Engineer: The target is the cell division protein FtsZ, and the binder is a nanobody.
Target sequence, possibly one domain of the protein: MENLKVTEIVEKNGIKIVVIGVGGGGSNMVEHLLESDIADKVKLVSINTDRQALNNSNIPNKLQIGEKITGGKGAGMKPEVGKAAAMENYNEIKEMLSKF
Starting nanobody: QVQLQESGGGLVQAGGSLRLSCAASGGTISDNYMGWFRQAPGKEREFVAASSGSGGNTYYADSVRGRFTISRDNAKNTVYLEMNSLKPEDTAVYYCAANAGRYWFSQDPDTYDFWGQGTQVTVSS

Computed backbone of the complex, before any changes:
């Protein structure tokens, strides 16, 4: 599943931007931002079930999800597996977003 | 609450090796991403290496890849940094850090919740 999401976290005195690549395609898009002028102005995150894909990424923030449901492998282009993986790590996703 | 204490620093000649240890107390580290950071005088703290709670995921800064190895022994509640082929630019205070989550890797020191006091590594030319 290839996804790119841009999340704005609004504070009273400013805007912080987190760019989240989900899955292999989304994370590849975020990888391209590492070489851009905005890389030091935004937080770059990769979220994936696939442990090898995360290990091979240069993205500075990485969250593995779905360890129990996928065993560290990809979701196989199955939406229900991807949803279950996100539900498995719902609290970790919330915690990550709260720290930005 | 987890408390971290580094050891194993010292003076070593360029090309030499050191092994740093980070002992944890007040809790287990099996559920934590553990990281090593370093700080040279007048510079910001920089990422060196990190290991997942299981030890199955390891990450390294480009400047140390191939020379440094992070490992962990969860039974001893300890994380290690084996440093080989040391260079004068590796001179720094080395800090052990823990993330509260077991699945979240970050190179940003601001995301780590627990820190040791640091151990000095000095590499002479």
């Amino acid at each position: 599943m290839e996804n790119l999401k841009v999340t704005e976290i609004v504070e009273k005195n400013g805007i912080k931007i987190v760019v989240i690549g989900v899955g292999g395609g989304g994370s590849n898009m975020v990888e391209h931002l590492l070489e851009s002028d905005i890389a030091d102005k935004v937080k770059l995150v990769s979220i994936n079930t696939d442990r090898q894909a995360l290990n091979n990424s240069n993205i500075p923030n990485k969250l593995q999800i779905g360890e129990k449901i996928t065993g560290g492998k990809g979701a196989g282009m199955k939406p229900e597996v991807g949803k279950a993986a996100a539900m498995e790590n719902y609290n970790e996703i919330k915690e990550m977003l709260s720290k930005f | 609450q987890v408390q971290l204490q580094e050891s194993g620093g010292g003076l070593v000649q360029a090309g030499g090796s050191l092994r740093l240890s980070c002992a944890a107390s007040g809790g287990t580290i099996s559920d934590n991403y553990m990281g090593w950071f370093r700080q040279a005088p007048g510079k910001e703290r920089e990422f060196v290496a990190a290991s997942s709670g299981s030890g199955g995921n390891t990450y390294y800064a480009d400047s140390v890849r191939g020379r440094f190895t992070i490992s962990r022994d969860n039974a001893k509640n300890t994380v290690y940094l084996e440093m080989n082929s040391l260079k004068p630019e590796d001179t720094a205070v080395y800090y052990c850090a823990a993330n509260a989550g077991r699945y979240w890797f970050s190179q940003d020191p601001d995301t780590y919740d627990f820190w040791g006091q640091g151990t000095q590594v000095t590499v002479s030319s």
Every structure and every verdict on binding here comes from computation, not from experiment. The first mutant carries three edits: G56A and Y59K in CDR2, and W104R in CDR3. How does it compare with the start?

Analyst: It underperforms the start in silico by a wide margin, so the start remains the running best. There, Y59 hydrogen-bonds to target N55 and packs against N55 and K62, W104 packs on target M96, K99 and F100, and G56 has no steady contact. For the mutant, the model finds no dependable placement, so no new contacts can be read. One likely problem is charge: K59 and R104 both put a positive group near target lysines.

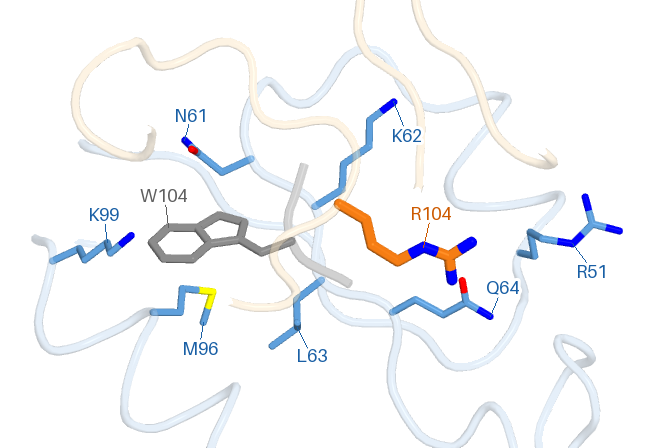
W104R laid onto the earlier design's pose, with the old side chain in gray, the new one in orange and target residues R51, N61, K62, L63, Q64, M96 and K99 in blue. Only one of the repeated predictions is pictured each time, with dashes for its possible hydrogen bonds; the text counts only contacts that most of the models share.

Engineer: Next, on the same start, N57T in CDR2 comes with S106E in CDR3.

Analyst: This is expected to be a much weaker binder, and neither edit is kept. In the start, N57 packs on target R51 and N55, while S106 hydrogen-bonds to target N61. The mutant's placement is again too uncertain to read. Perhaps the larger, charged E106 fits poorly where a small serine sat, but the pair can't be separated.

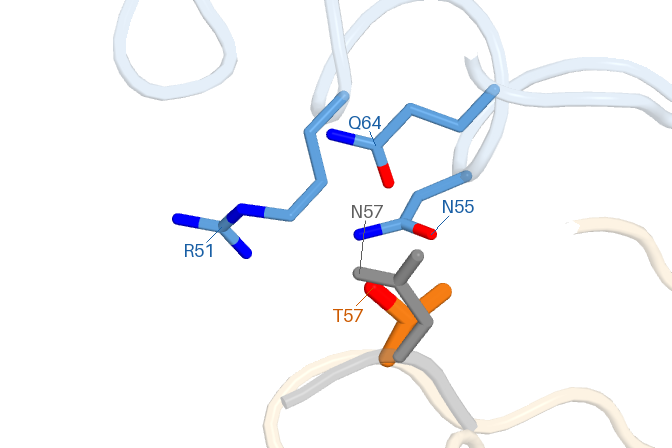
N57T laid onto the earlier design's pose, with target residues R51, N55 and Q64.

Engineer: Now a single CDR3 edit, Y103S.

Analyst: It comes out ahead in the prediction and becomes the running best. That is surprising from the local contacts. Y103 pairs backbone to backbone with target Q64, hydrogen-bonds to E67 and packs on E67 and E92; S103 only grazes L63 and E92. Elsewhere, N57 gains a hydrogen bond to target R51, and W104 gains packing on L63 and a hydrogen bond to E95, while T111 loses its backbone hydrogen bond to K99. Those gains may compensate, but that is an inference.

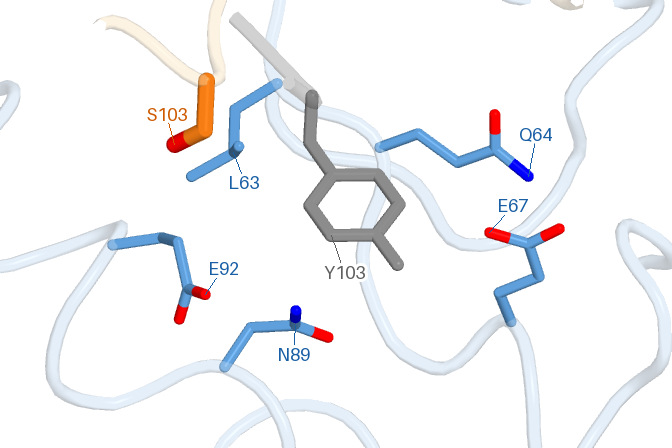
Y103S, with target residues L63, Q64, E67, N89 and E92.

Engineer: With S103 carried forward, what does Q107V in CDR3 do?

Analyst: It underperforms the running best in silico, so Q107 stays. The contacts don't say why: both residues pair with the backbone of target P60 and pack against it. Valine does give up a polar side chain, but the model shows no lost contact to blame.

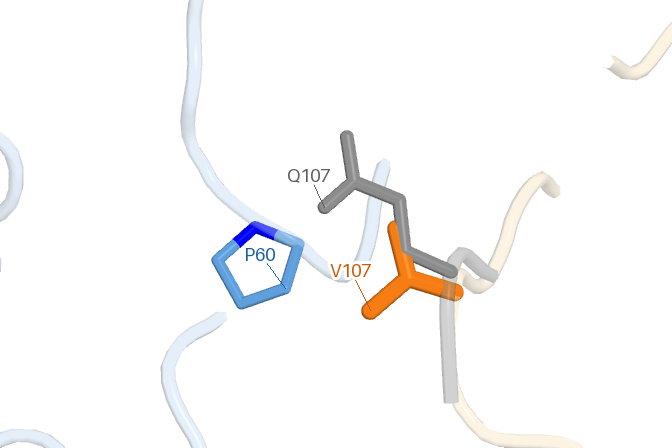
Q107V, with target residue P60.

Engineer: Three CDR3 edits follow: S106Y, Q107Y and D113Q.

Analyst: The mutant falls far behind in the prediction, and none of the three is kept. Before, S106 hydrogen-bonds to target N61, Q107 pairs with and packs on P60, and D113 forms a salt bridge with K99. Afterwards the complex can't be placed reliably. Two bulky aromatics replacing smaller side chains may crowd this stretch, though the loss of D113's charge could matter too.

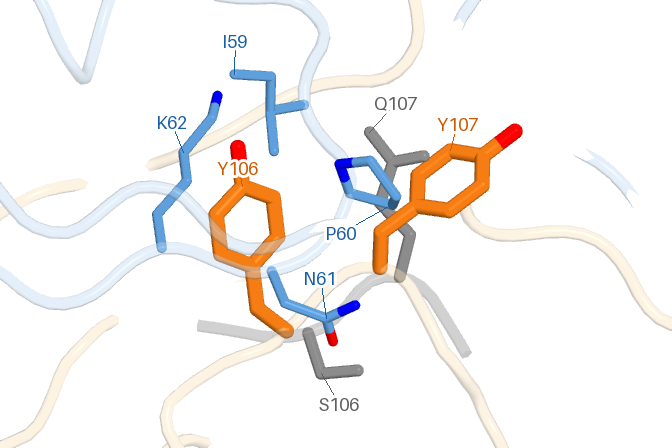
S106Y and Q107Y laid onto the earlier design's pose, with target residues I59, P60, N61 and K62.

Engineer: The next pair is Y59D in CDR2 and F105V in CDR3.

Analyst: This pair outperforms the running best in silico, and both edits carry forward. Y59 had hydrogen-bonded to target N55 and packed on N55 and K62; D59 instead forms a salt bridge with K62, a sensible match of opposite charges. V105 keeps F105's backbone pairing with K62 and its packing there, but gives up P60. Y33 now packs on target K99, A100 makes a backbone hydrogen bond to K99, and T58 makes one to N55. In exchange, N57 loses R51 and W104 loses its bond to E95. Which edit deserves the credit is unresolved.

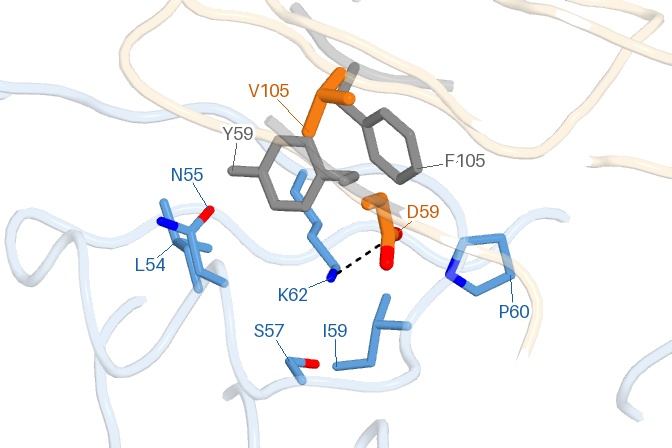
Y59D and F105V, with target residues L54, N55, S57, I59, P60 and K62.

Engineer: On that background come A100V, S106G and D108E, all in CDR3.

Analyst: Expect a weaker binder, according to the prediction; the running best stands. V100 keeps the backbone hydrogen bond to target K99. E108 keeps D108's salt bridge with K43 and adds packing on P60 and a hydrogen bond to N61. G106, however, only brushes P60 and N61, and T111 loses F100. Glycine has no side chain to replace serine's hydrogen bond to N61, which may be the cost, but three edits moved together.

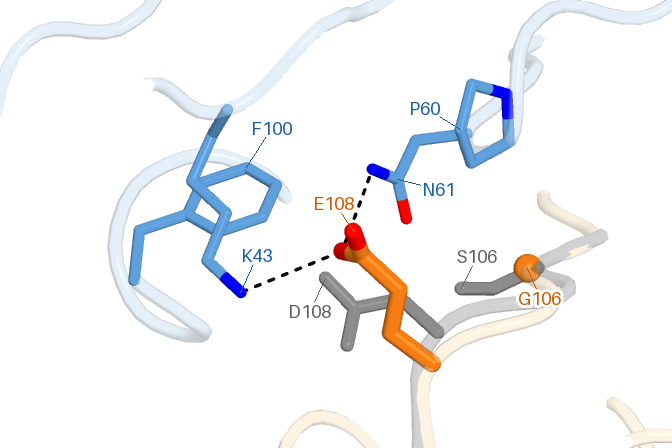
S106G and D108E, with target residues K43, P60, N61 and F100.

Engineer: What about A100E with W104V?

Analyst: The prediction has it level with the running best, so neither edit is adopted. The contacts thin out without a matching penalty. A100's backbone hydrogen bond to target K99 becomes a light touch from E100. W104 packed on N61, K62, L63, M96 and F100, whereas V104 lightly touches K62, L63, E92 and M96. Y33 also loses K99. Nothing in the contacts explains the tie.

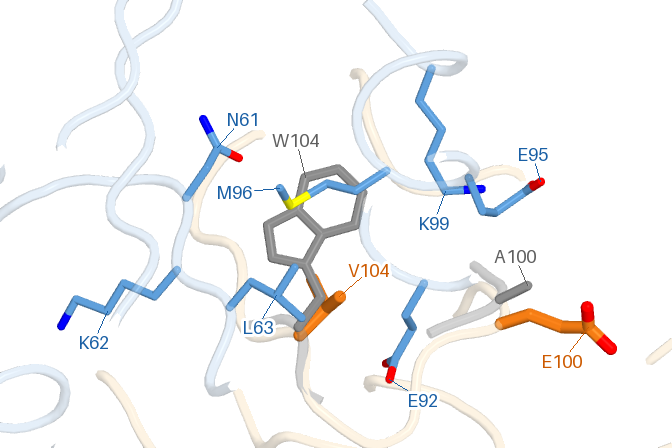
A100E and W104V, with target residues N61, K62, L63, E92, E95, M96 and K99.

Engineer: And N57G with A100G?

Analyst: Again there is no real difference in silico, and the running best is unchanged. N57 had packed on target N55; G57 just grazes R51 and N55. G100 keeps the backbone hydrogen bond to K99. The binder's G55 gains a backbone hydrogen bond to R51, while V105 loses its packing on K62. The gain and losses may roughly cancel.

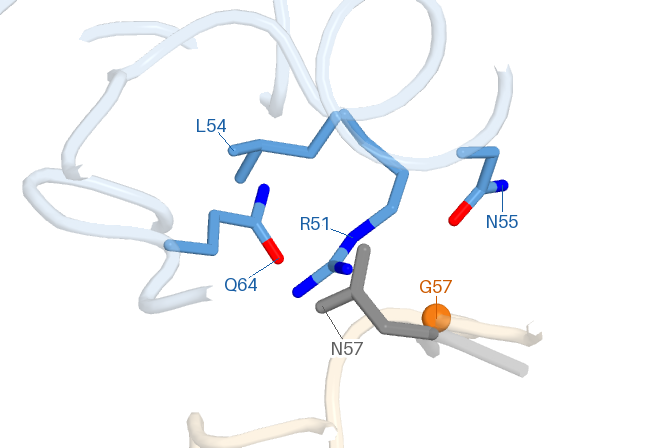
N57G, with target residues R51, L54, N55 and Q64.

Engineer: Q107V returns, this time with D108E.

Analyst: The pair comes out ahead in the prediction, and both edits carry forward. V107 preserves the backbone pairing with target P60 and the packing on it. E108 keeps the salt bridge with K43 while adding packing on P60 and a hydrogen bond to N61; T111 loses F100. Glutamate's longer side chain may simply offer more contact. Q107V alone fell behind earlier, but on a different background, so E108's share of the credit remains probable, not proven.

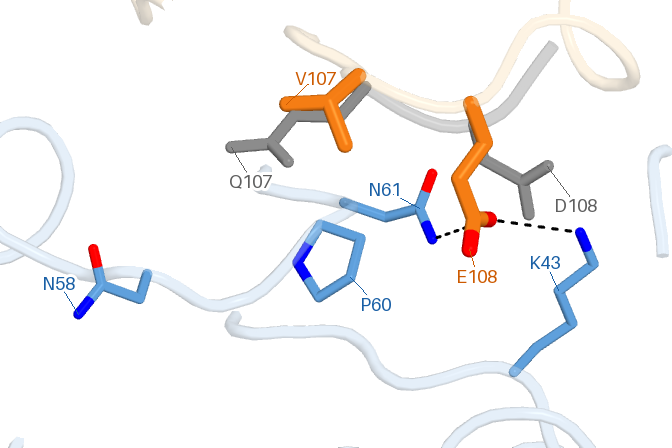
Q107V and D108E, with target residues K43, N58, P60 and N61.

Engineer: Now G101L, W104L and S106T, all in CDR3.

Analyst: This mutant is expected to be a stronger binder and becomes the running best. G101 barely met target E92; L101 packs on E92, E95, M96 and K99. L104 keeps W104's packing on N61, L63 and M96 but drops F100. T106 retains the hydrogen bond to N61 and also packs on it. N99 gains a hydrogen bond to K99, S103 packs on Q64, and T111 regains F100. Added nonpolar surface at 101 is a plausible contributor, not an isolated one.

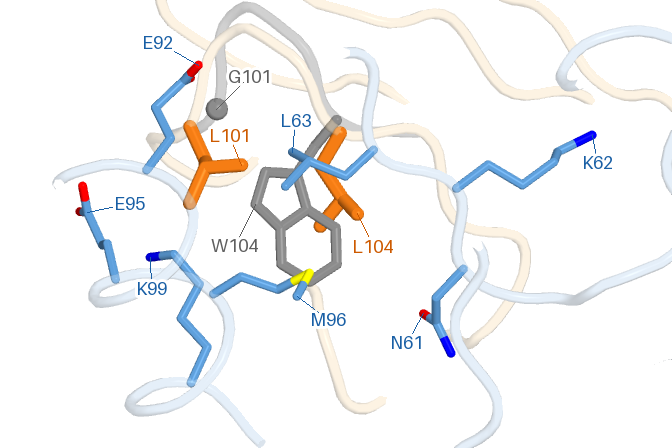
G101L and W104L, with target residues N61, K62, L63, E92, E95, M96 and K99.

Engineer: One edit this time: N57V in CDR2.

Analyst: It underperforms badly in silico, and N57 stays. N57 packs on target N55 and hydrogen-bonds to Q64; V57 packs on L54, K62 and Q64 instead. New salt bridges appear, R102 with E67 and D113 with K99, but N99 and A100 lose their hydrogen bonds to K99, and S103 loses its packing on Q64. A nonpolar side chain probably suits these largely polar neighbours poorly.

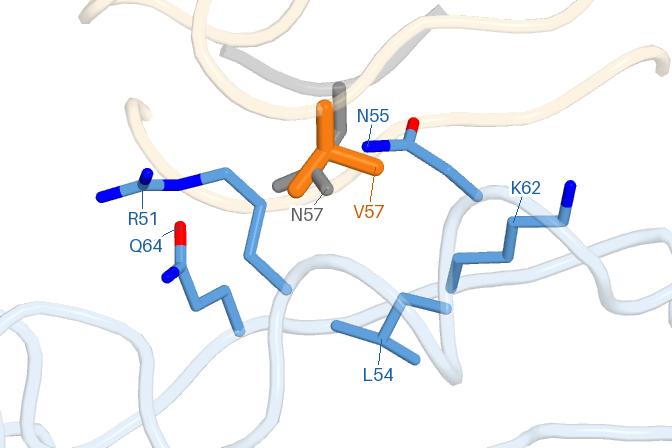
N57V, with target residues R51, L54, N55, K62 and Q64.

Engineer: Then L104I and E108R together in CDR3.

Analyst: The mutant lands far behind in the prediction, so both edits are dropped. L104 had packed on target N61, L63 and M96; E108 had packed on K43 and P60, with a salt bridge to K43 and a hydrogen bond to N61. No trustworthy arrangement emerges for the mutant. R108 would bring positive charge towards K43, a likely source of repulsion, though L104I isn't cleared of blame.

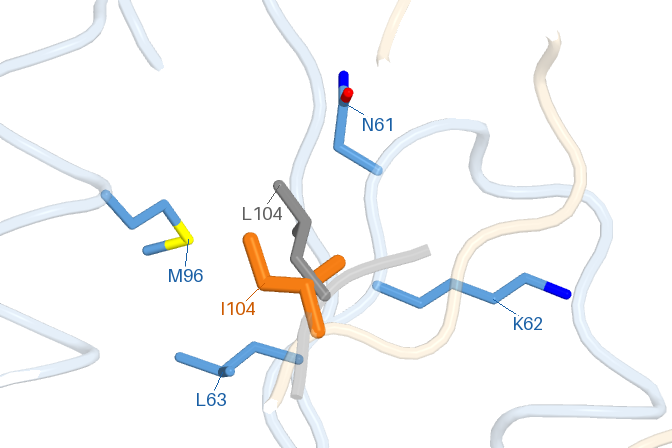
L104I, with target residues N61, K62, L63 and M96.

Engineer: Next: S103F, L104F and T111V, again in CDR3.

Analyst: It outperforms the running best in silico, and all three edits carry forward. F103 keeps the backbone pairing with target Q64 and packs on Q64 and E67, giving up S103's hydrogen bonds to E92. F104 holds N61, L63 and M96 and adds K62 and F100. V111 still packs on F100. N57 now hydrogen-bonds to N55 and to the backbone of R51, and packs on L54; N99 and R102 lose hydrogen bonds to K99 and E92. Phenylalanine's larger surface at 104 may help, but the edits came together.

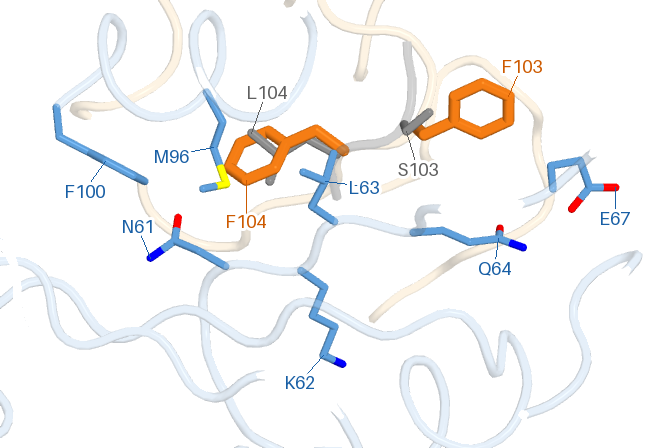
S103F and L104F, with target residues N61, K62, L63, Q64, E67, M96 and F100.

Engineer: From there, Y33I in CDR1 joins F103Q in CDR3.

Analyst: Its predicted binding is much weaker, and neither edit is kept. Y33 packs on target K99; I33 makes no steady contact. Q103 keeps the pairing with Q64, hydrogen-bonds to E67, and reaches E92 by packing and a backbone hydrogen bond. N57 swaps its contacts with R51, L54 and N55 for a hydrogen bond to Q64, and D113 gains a salt bridge with K99. Losing aromatic side chains at both positions may hurt.

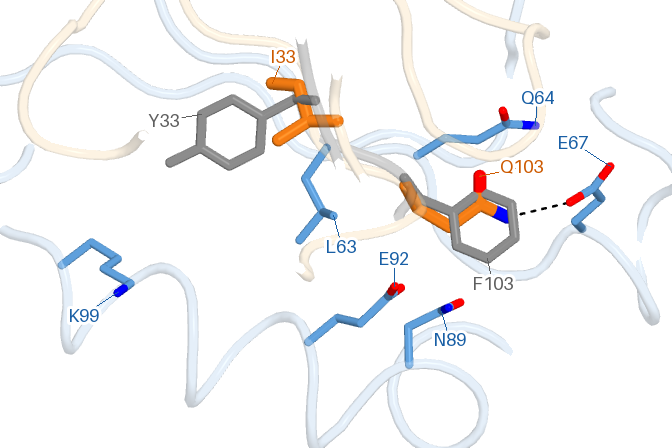
Y33I and F103Q, with target residues L63, Q64, E67, N89, E92 and K99.

Engineer: And Y33H with F103V?

Analyst: This one also trails by a wide margin in the prediction, leaving the running best in place. H33 has no steady contact with the target. V103 keeps the pairing with Q64 and packs on L63 and E92, but loses E67. N57 loses R51 and L54, and A100 loses its backbone hydrogen bond to K99, despite E108 packing on K43 and D113 bridging to K99. V103's smaller nonpolar surface may contribute; the pair leaves that open.

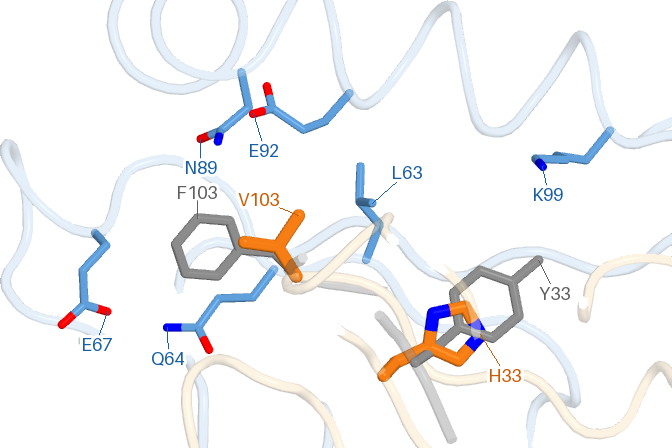
Y33H and F103V, with target residues L63, Q64, E67, N89, E92 and K99.

Engineer: That was the last mutant. Which design finishes on top?

Analyst: The one that took S103F, L104F and T111V. Relative to the start, it carries Y59D, G101L, Y103F, W104F, F105V, S106T, Q107V, D108E and T111V, and its predicted advantage is large.
Final design: QVQLQESGGGLVQAGGSLRLSCAASGGTISDNYMGWFRQAPGKEREFVAASSGSGGNTDYADSVRGRFTISRDNAKNTVYLEMNSLKPEDTAVYYCAANALRFFVTVEPDVYDFWGQGTQVTVSS

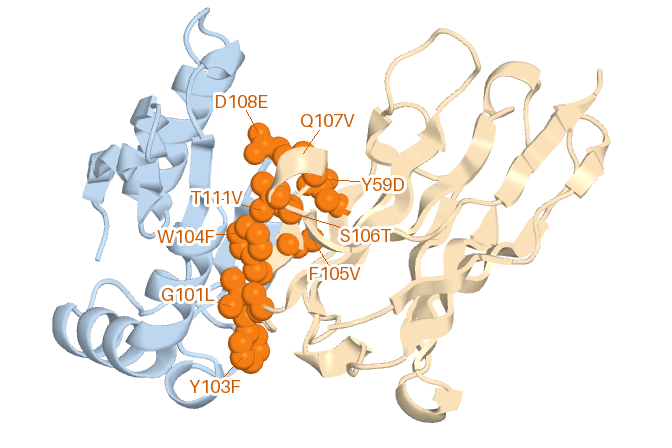
The whole final complex, with the target in pale blue, the binder in pale orange and the side chains that differ from the start as orange spheres.

Engineer: So what does this target want from a binder?

Analyst: The predictions favor a CDR3 that combines nonpolar packing with well-placed acids. Position 104 suits a large nonpolar side chain, with F104 in the final design, against target L63, M96 and F100; arginine there appeared only in a mutant that fell far behind. L101 adds packing beside M96, and V111 meets F100.

Acids suit the lysines: D59 faces K62, and E108 faces K43. Positive charge at either position is best avoided, although both such edits had companions.

At 106, a small hydroxyl side chain seems best, since serine and threonine both bond to N61; glycine, glutamate and tyrosine all appeared in losing mutants. V105 and V107 hold backbone pairings with K62 and P60, but valine at 107 fell behind when tried alone on an earlier background.

In CDR2, keep N57: valine alone was heavily penalized, while glycine, in a pair, made no difference. Keep Y33 by K99 too, with some doubt, because both replacements came with changes at 103. Position 103 itself resists a simple rule: serine beat tyrosine alone, then phenylalanine arrived in a winning trio.